Student: The target is a type II toxin-antitoxin system HigB family toxin from Duganella: MRLVSLKVLKDFCSRRPDASGSVRQWAQRIDSITPGNFSELRSFFGSVDHISPFTVFNLGGNKFRLIATVHYASGAVFIRWMLTHAEYDKWTRRYLQGKIKK

The starting antibody Fv, numbered sequentially along each chain, is: VH: QVQLQQSGAELARPGASVKLSCKASGYDFTSYYLQWLKQRPGQGLEWIGAINPGNGQTKFTQKFKDKATLTADKSSTTAYMQLSSLASEDSAVYYCARRHSAFGTLQYWGQGTTLTVSS VL: QAVVTQESALTTSPGETVTLTCRSSTGFDDLLSTANWVQEKPDHLFTGLIGGMEQRAPGVPARFSGSLIGDKAALIITGAQTEDEAIYFCALSPNGIYVFGGGTKLTVL

Modelled complex:
């Protein structure tokens, strides 16, 4: 699938260099695969959640969360957030409060 | 096992078209891009483009966007590349290949198809 | 449009360490603008060696390694063997496309 907004990942890896290996591996996998739906996408990753309209990937074991919107028809992945586990807990609370721009 | 089996050698005249095939087996054909490459004698590899076999979407190097047409048939798990308006510079060996999903290498290669364009 | 440049030929001996280099006009990094290395042996036998700058493909011998050295991608063969005589292609692989270099012919004597 095509990756959009790669700056989000570059900026995160600058402040968290320990994420670089898992981000690289994630990007290599996305670049290689052509899933047509969430079920197929999930089959390529150990843990992926759908939190409408977002898809949430676990990176670095459980250390990091990559949040994207995945457009299966166009084959594009729009990277929205790259978060630590603690930042994701805060993001989840804001999501449930309707405070996350979709 | 992942296998890519390509069609046999082709002879063509300048200005003609040719359609090359790549039969895939041993994996879910619609779940991975299929890549196409060109190798001319005494020159390096050129990446032509790729196809998503699930939806037919393609991407190309600018040089090949008007030369090559990529298609895929899900039922036969076969990808095709049509080359149009053939010229002497189109004489080459053409490969299909697939990336390894975990490592991003072009790990799986067809045996190649030789195209000769002669007047 | 990126241009990828490699040595045209290198000669080494069995047991020696040899380094093949690869330069891109748009640059390499160790995150998203990474190198891929492909080996061509006689009769058009292609094998993917390295992806994502440093990651060996399954079944590739441990004597092959990839790294970013300064502004260049490098393929390092630690203890070259006679069967390593081949052509080695470097590619810049941004966002799932490929830009190949001209290839390096490695001779092992």
């Amino acid at each position: 699938m095509r990756l959009v907004s790669l700056k989000v990942l570059k900026d995160f890896c600058s402040r968290r260099p320990d994420a670089s290996g898992s981000v690289r591996q994630w990007a290599q996998r996305i670049d290689s695969i052509t899933p047509g739906n969430f079920s197929e996408l999930r089959s390529f990753f150990g843990s992926v959640d759908h939190i409408s309209p977002f898809t949430v990937f676990n990176l670095g074991g459980n250390k990091f969360r990559l949040i994207a919107t995945v457009h299966y028809a166009s084959g594009a992945v729009f990277i929205r957030w790259m978060l630590t586990h603690a930042e994701y807990d805060k993001w989840t609370r804001r999501y449930l409060q309707g405070k996350i721009k979709k | 096992q992942v296998q890519l089996q390509q069609s046999g050698a082709e002879l063509a005249r300048p200005g003609a078209s040719v359609k090359l095939s790549c039969k895939a087996s041993g994996y879910d054909f619609t779940s991975y891009y299929l890549q196409w490459l060109k190798q001319r004698p005494g020159q390096g590899l050129e990446w032509i483009g790729a196809i998503n076999p699930g939806n037919g979407q393609t991407k190309f190097t600018q040089k090949f966007k008007d030369k090559a047409t990529l298609t895929a048939d899900k039922s036969s798990t076969t990808a095709y590349m049509q080359l149009s308006s053939l010229a002497s510079e189109d004489s080459a060996v053409y490969y299909c290949a697939r990336r390894h999903s975990a490592f991003g290498t072009l790990q799986y290669w067809g045996q190649g198809t030789t195209l000769t364009v002669s007047s | 449009q990126a241009v990828v440049t490699q040595e045209s030929a290198l000669t080494t001996s069995p047991g020696e360490t040899v380094t093949l280099t690869c330069r891109s006009s748009t640059g390499f990094d160790d995150l998203l603008s990474t190198a891929n290395w492909v080996q061509e042996k006689p009769d058009h036998l292609f094998t993917g060696l390295i992806g994502g700058m440093e990651q060996r493909a399954p079944g590739v011998p441990a004597r092959f390694s990839g790294s970013l050295i300064g502004d260049k991608a490098a393929l390092i063969i630690t203890g070259a063997q006679t069967e390593d005589e081949a052509i080695y292609f470097c590619a810049l692989s941004p966002n799932g496309i490929y830009v190949f270099g001209g290839g390096t012919k490695l001779t092992v004597l």

Tutor: All structures and effects here come from a prediction model, so real binding may differ.

Student: What does H:S31G/H:P53K do?

Tutor: Predicted affinity falls. Unprefixed residues are the target's, and in heavy-chain CDR-H1, glycine keeps the backbone hydrogen bonds to T34 but loses serine's packing on F44. The lysine finds no steady partner, and H:D28 comes near the like-charged E40.

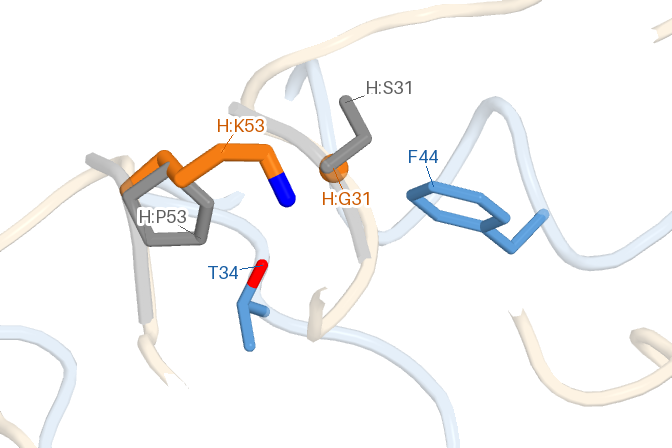
H:S31G/H:P53K near T34 and F44, with old side chains gray, new ones orange and target residues blue. Each close-up shows one of several predicted models, with close polar atoms joined by dashes; only those that persist from model to model count as bonds in the text.

Student: And H:S101T/L:T34N?

Tutor: Predicted affinity falls sharply. In CDR-H3, threonine only grazes the target, as serine did. The light-chain asparagine hydrogen-bonds to R24 and salt bridges form elsewhere, while L:L31 leaves K10 and S20. These mixed changes don't explain so large a drop.

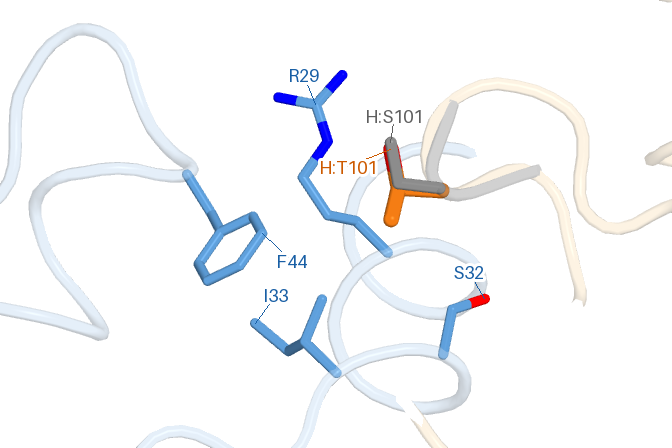
H:S101T beside R29, S32, I33 and F44.

Student: What about H:Y33A/H:F103E/L:G52S?

Tutor: There is a large fall in predicted affinity, and the model cannot place the antibody confidently. The parent's H:Y33 lies against M1, D31, S32 and T34, while the other two positions hardly touch. Losing that broad ring is a plausible cause.

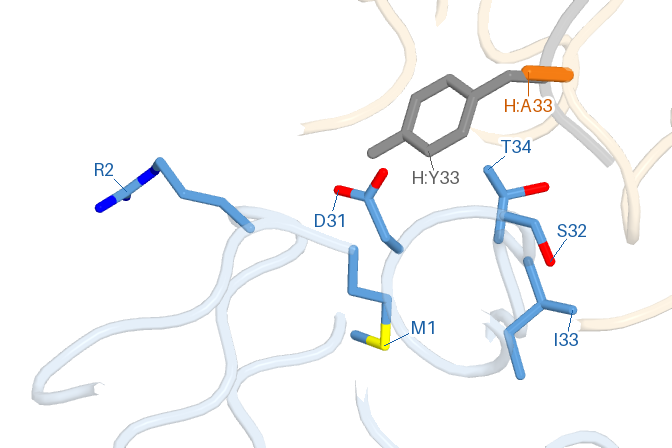
H:Y33A with M1 and D31 through T34.

Student: How does H:R99H/H:A102Q fare?

Tutor: It lowers predicted affinity. Histidine still rests on S32 but loses arginine's hydrogen bond, while the glutamine's backbone bonds to R29. H:D28 again nears E40, and L:L32 leaves K10. No single cause stands out.

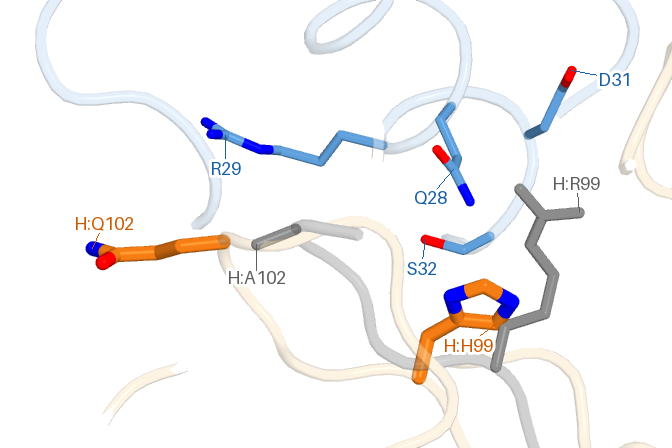
H:R99H/H:A102Q near Q28, R29, D31 and S32.

Student: And H:Y32L/L:G96R?

Tutor: Predicted affinity falls. Leucine preserves tyrosine's contacts with I33 and F44. In CDR-L3, arginine trades glycine's backbone bond to D31 for packing on M1, R2 and D31. CDR-L1 loses contact with K10, C13 and S20, perhaps because the added bulk shifts the light chain.

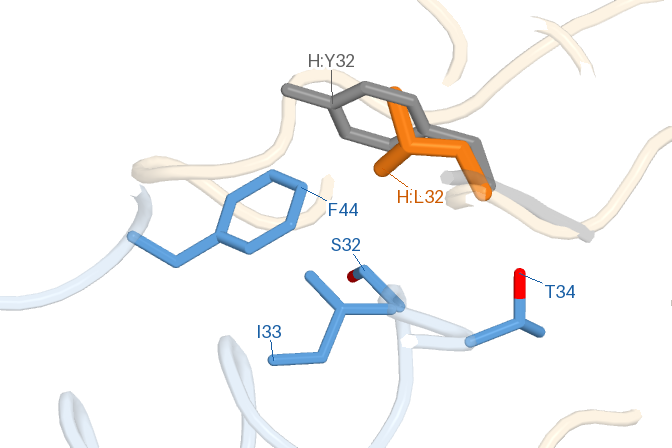
H:Y32L beside S32, I33, T34 and F44.

Student: What happens with H:N52D/H:R99H/H:S101D/L:L31I?

Tutor: Predicted affinity drops steeply, with no reliable binding pose. In the parent, H:N52 packs on T34, H:R99 bonds to S32 and L:L31 lies against K10, C13, S20 and V23. The new aspartates may be costly to shield from water, but the four effects cannot be separated.

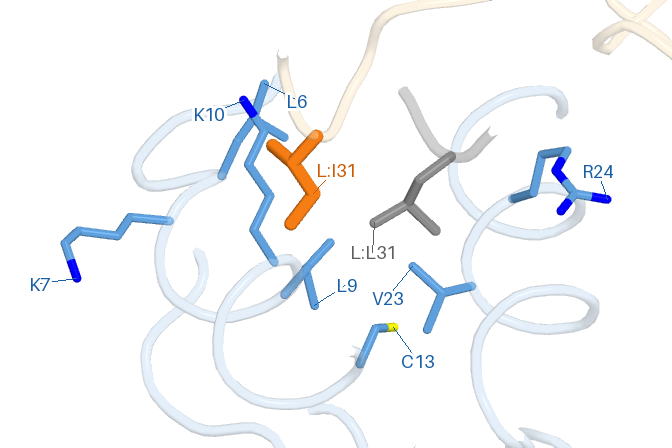
L:L31I laid onto the parent's pose, near K10, C13 and V23.

Student: And H:Q57N/H:G104I/L:L31I/L:L32T?

Tutor: This mutant's predicted affinity falls a long way. H:N57 loses glutamine's hold on A73 and S74, and H:I104 only brushes Q28. L:I31 gains L9 but leaves C13 and S20, while the smaller L:T32 keeps L6 and loses K10. Thinner packing on these helical residues may contribute.

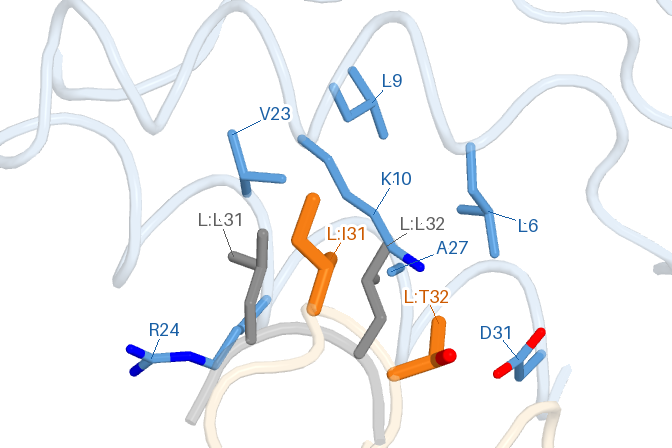
L:L31I/L:L32T near L6, L9, K10 and V23.

Student: What does H:Y32F/H:S101F give?

Tutor: Predicted affinity rises, and this becomes the parent. H:F32 keeps tyrosine's contacts. Where serine barely reached the target, H:F101 packs on R29, I33 and F44, and H:R99 gains a bond to Q28's backbone. Covering that largely hydrophobic patch with a ring is the likeliest reason, though neither mutation appears alone.

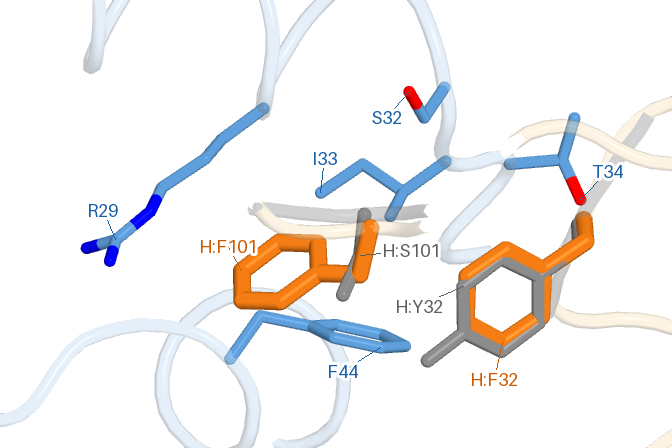
H:Y32F/H:S101F with R29, I33, T34 and F44.

Student: How about H:S31N/H:N55W/L:G96Y?

Tutor: Predicted affinity holds about level, so the parent stays. H:N31 adds a hydrogen bond to E40. In CDR-H2, tryptophan moves the hydrogen bond from A73's backbone to Y72's and packs on both. L:Y96 touches R2 but gives up the bond to D31. Gains and losses may cancel.

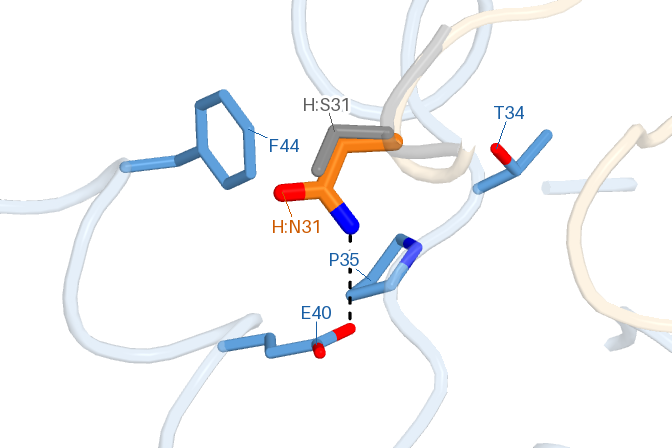
H:S31N beside T34, P35, E40 and F44.

Student: And H:F32Y/L:D30E/L:L32W/L:G52E?

Tutor: A large fall in predicted affinity follows. The first two mutations preserve their contacts, tryptophan adds L9 and A27, and the CDR-L2 glutamate presses on R24 and Q28. H:R99 loses its Q28 bond and L:T34 leaves R24. Crowding is possible, but the contacts don't settle it.

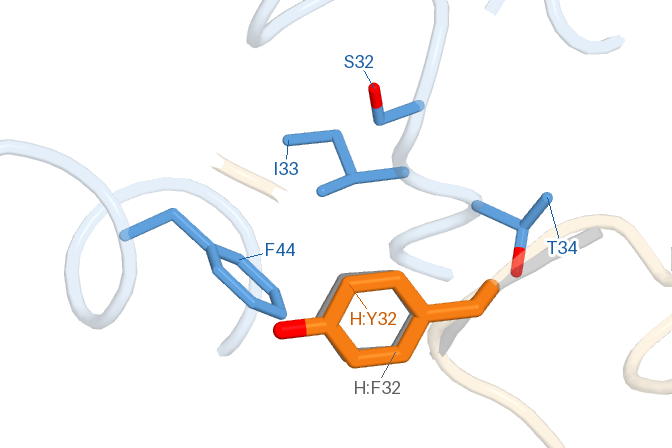
H:F32Y near S32, I33, T34 and F44.

Student: What about H:F32P/H:F101P?

Tutor: Predicted affinity falls heavily, and no pose is trustworthy. Both rings that covered I33 and F44 are gone. Proline also restricts the backbone and lacks an amide hydrogen, so it could distort both loops.

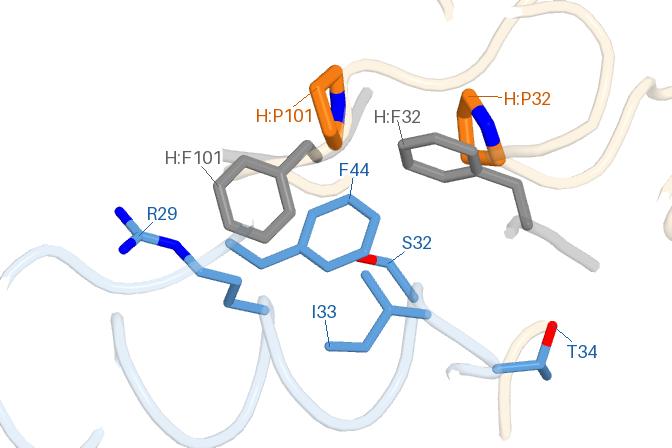
H:F32P/H:F101P with R29, I33, T34 and F44.

Student: And H:Y33F/H:F101D/L:G52D?

Tutor: Again predicted affinity falls far, without a confident placement. Aspartate replaces the ring on I33 and F44, probably a poor match for those nonpolar side chains. H:Y33 also loses its hydroxyl and an acid appears near R24 and Q28, so the cost may be shared.

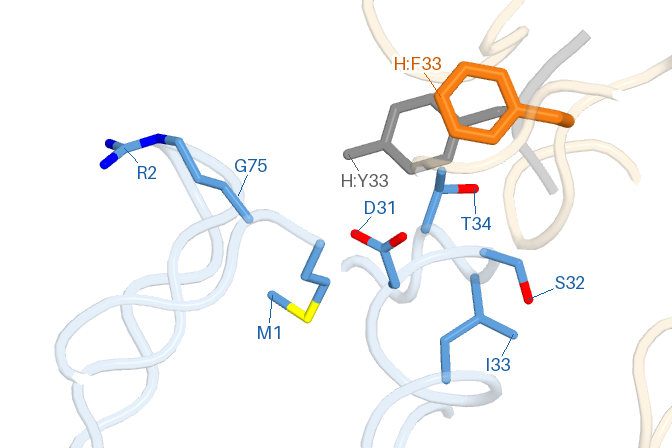
H:Y33F near M1, D31, S32 and T34.

Student: What does H:D28T/H:G54R/L:L31I do?

Tutor: It raises predicted affinity and becomes the parent. Where glycine had no steady contact, H:R54 forms a salt bridge with E40, bonds to T34's backbone and packs on P35 and G36. H:S31 also gains a bond to E40. H:T28 makes no steady contact but removes an acid that sometimes approached E40, while L:I31 keeps C13, S20 and V23 and loses K10. Better charge matching around E40 probably helps.

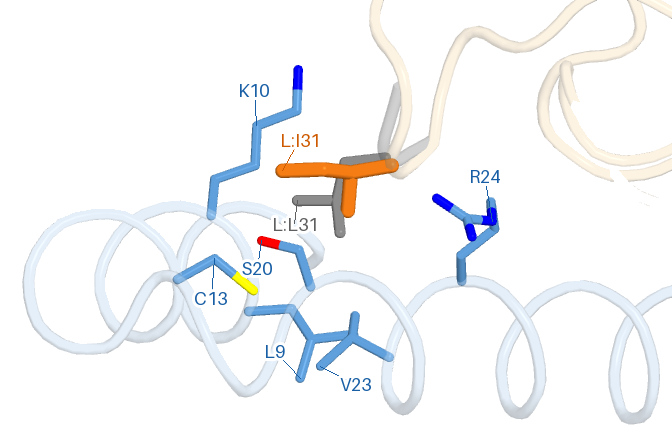
L:L31I with K10, C13, S20 and V23.

Student: And H:T30S/H:Y33A/H:P53R?

Tutor: Predicted affinity falls sharply. Serine keeps the backbone bond to T34, and arginine finds no steady partner. Alanine loses tyrosine's packing on M1 and D31 and scarcely reaches T34, while H:F101 slips off I33. This again suggests that H:Y33 supports the interface.

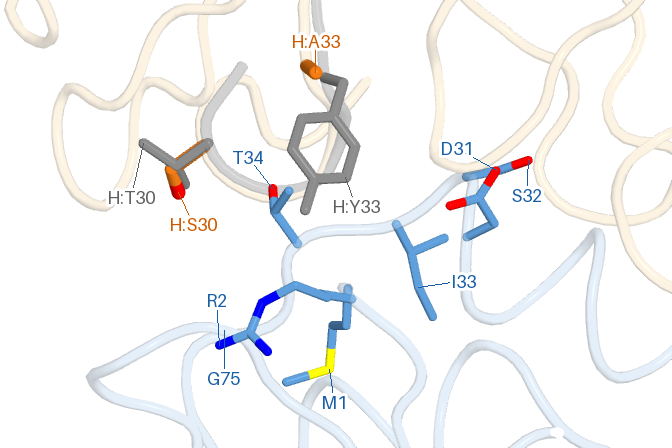
H:T30S/H:Y33A near M1, D31 and T34.

Student: How does H:S31Q/H:R54K/H:F101L/L:D30S fare?

Tutor: Down goes the predicted affinity. Glutamine loses serine's bond to E40. Lysine keeps the salt bridge but loses T34 and P35, suggesting that arginine's broad guanidinium group offers more than charge. Leucine misses I33, and L:S30 keeps the backbone bond to R24.

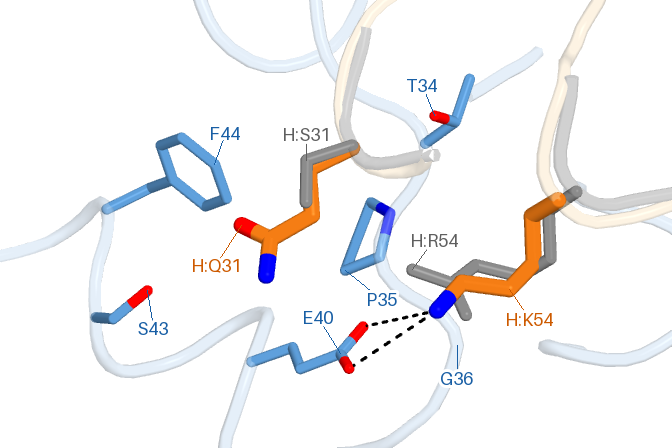
H:S31Q/H:R54K beside T34, P35, G36 and E40.

Student: What about H:S31N/H:F32L/H:F101Y?

Tutor: Predicted affinity is essentially unchanged, and the parent stays. H:N31 loses the E40 bond and H:L32 loses I33. H:Y101 still covers R29, I33 and F44 and adds a backbone bond to Q28, so either ring seems acceptable there.

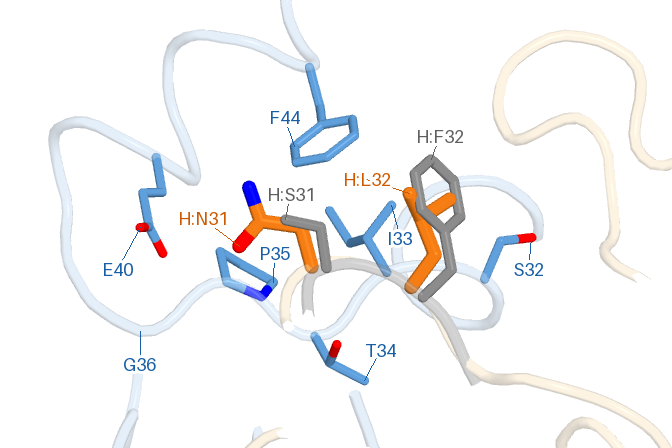
H:S31N/H:F32L near I33, T34, E40 and F44.

Student: And H:Q57N/H:R99I/L:M53S/L:Q55N?

Tutor: Predicted affinity rises, making this the parent. Isoleucine gives up arginine's hydrogen bonds to Q28 and S32 but still packs on S32. H:F101 now reaches F45, and H:A102's backbone bonds to R29, so the shorter side chain may let CDR-H3 settle closer. H:N57 keeps the bond to S74's backbone, and the light-chain mutations make little or no contact.

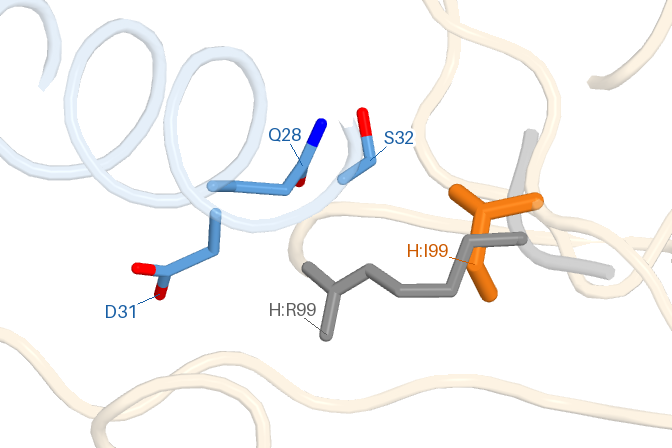
H:R99I with Q28, D31 and S32.

Student: What happens with H:F32T/H:F101V/L:L32Q/L:G52Y?

Tutor: The predicted affinity falls steeply. Threonine loses I33 and valine loses F45. Glutamine trades K10 for bonds to Q28 and D31, while tyrosine replaces glycine's backbone bond to Q28 with packing on Q25, Q28 and R29. Heavy-chain bonds to E40, A73 and S74 vanish. The new contacts apparently cannot make up for these losses.

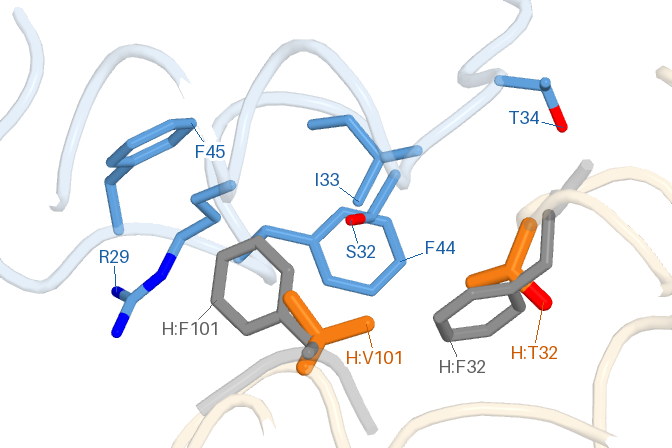
H:F32T/H:F101V near R29, I33, F44 and F45.

Student: Which design is best overall?

Tutor: The parent that emerges from H:Q57N/H:R99I/L:M53S/L:Q55N, whose predicted affinity is far above the start's and whose modelled interface is confident. It also carries H:Y32F/H:S101F and H:D28T/H:G54R/L:L31I: VH: QVQLQQSGAELARPGASVKLSCKASGYTFTSFYLQWLKQRPGQGLEWIGAINPRNGNTKFTQKFKDKATLTADKSSTTAYMQLSSLASEDSAVYYCARIHFAFGTLQYWGQGTTLTVSS VL: QAVVTQESALTTSPGETVTLTCRSSTGFDDILSTANWVQEKPDHLFTGLIGGSENRAPGVPARFSGSLIGDKAALIITGAQTEDEAIYFCALSPNGIYVFGGGTKLTVL

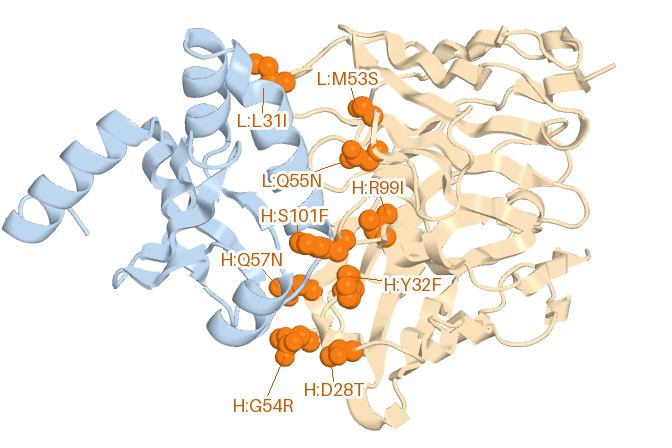
The final complex, with the target pale blue, the binder pale orange and side chains that differ from the start as orange spheres.

Student: So what does this target want from a binder?

Tutor: The predictions favor covering its I33, F44 and F45 patch with an aromatic ring at H:101, supported by phenylalanine at H:32. They favor keeping H:Y33 against D31 through T34, along with CDR-H1's backbone bonds to T34. Near E40, arginine suits H:54, with serine at H:31 and a neutral residue at H:28. H:99 can be hydrophobic. On the light chain, medium aliphatic side chains at L:31 and L:32 suit the helical surface around L6, K10 and C13, and glycines at L:52 and L:96 allow backbone bonds to Q28 and D31.

They disfavor acids at H:101, proline in place of the phenylalanines, alanine at H:33, basic residues at H:53 and side chains at L:52. Every mutation comes with others, so these preferences are inferences, and extra contacts alone do not guarantee higher predicted affinity.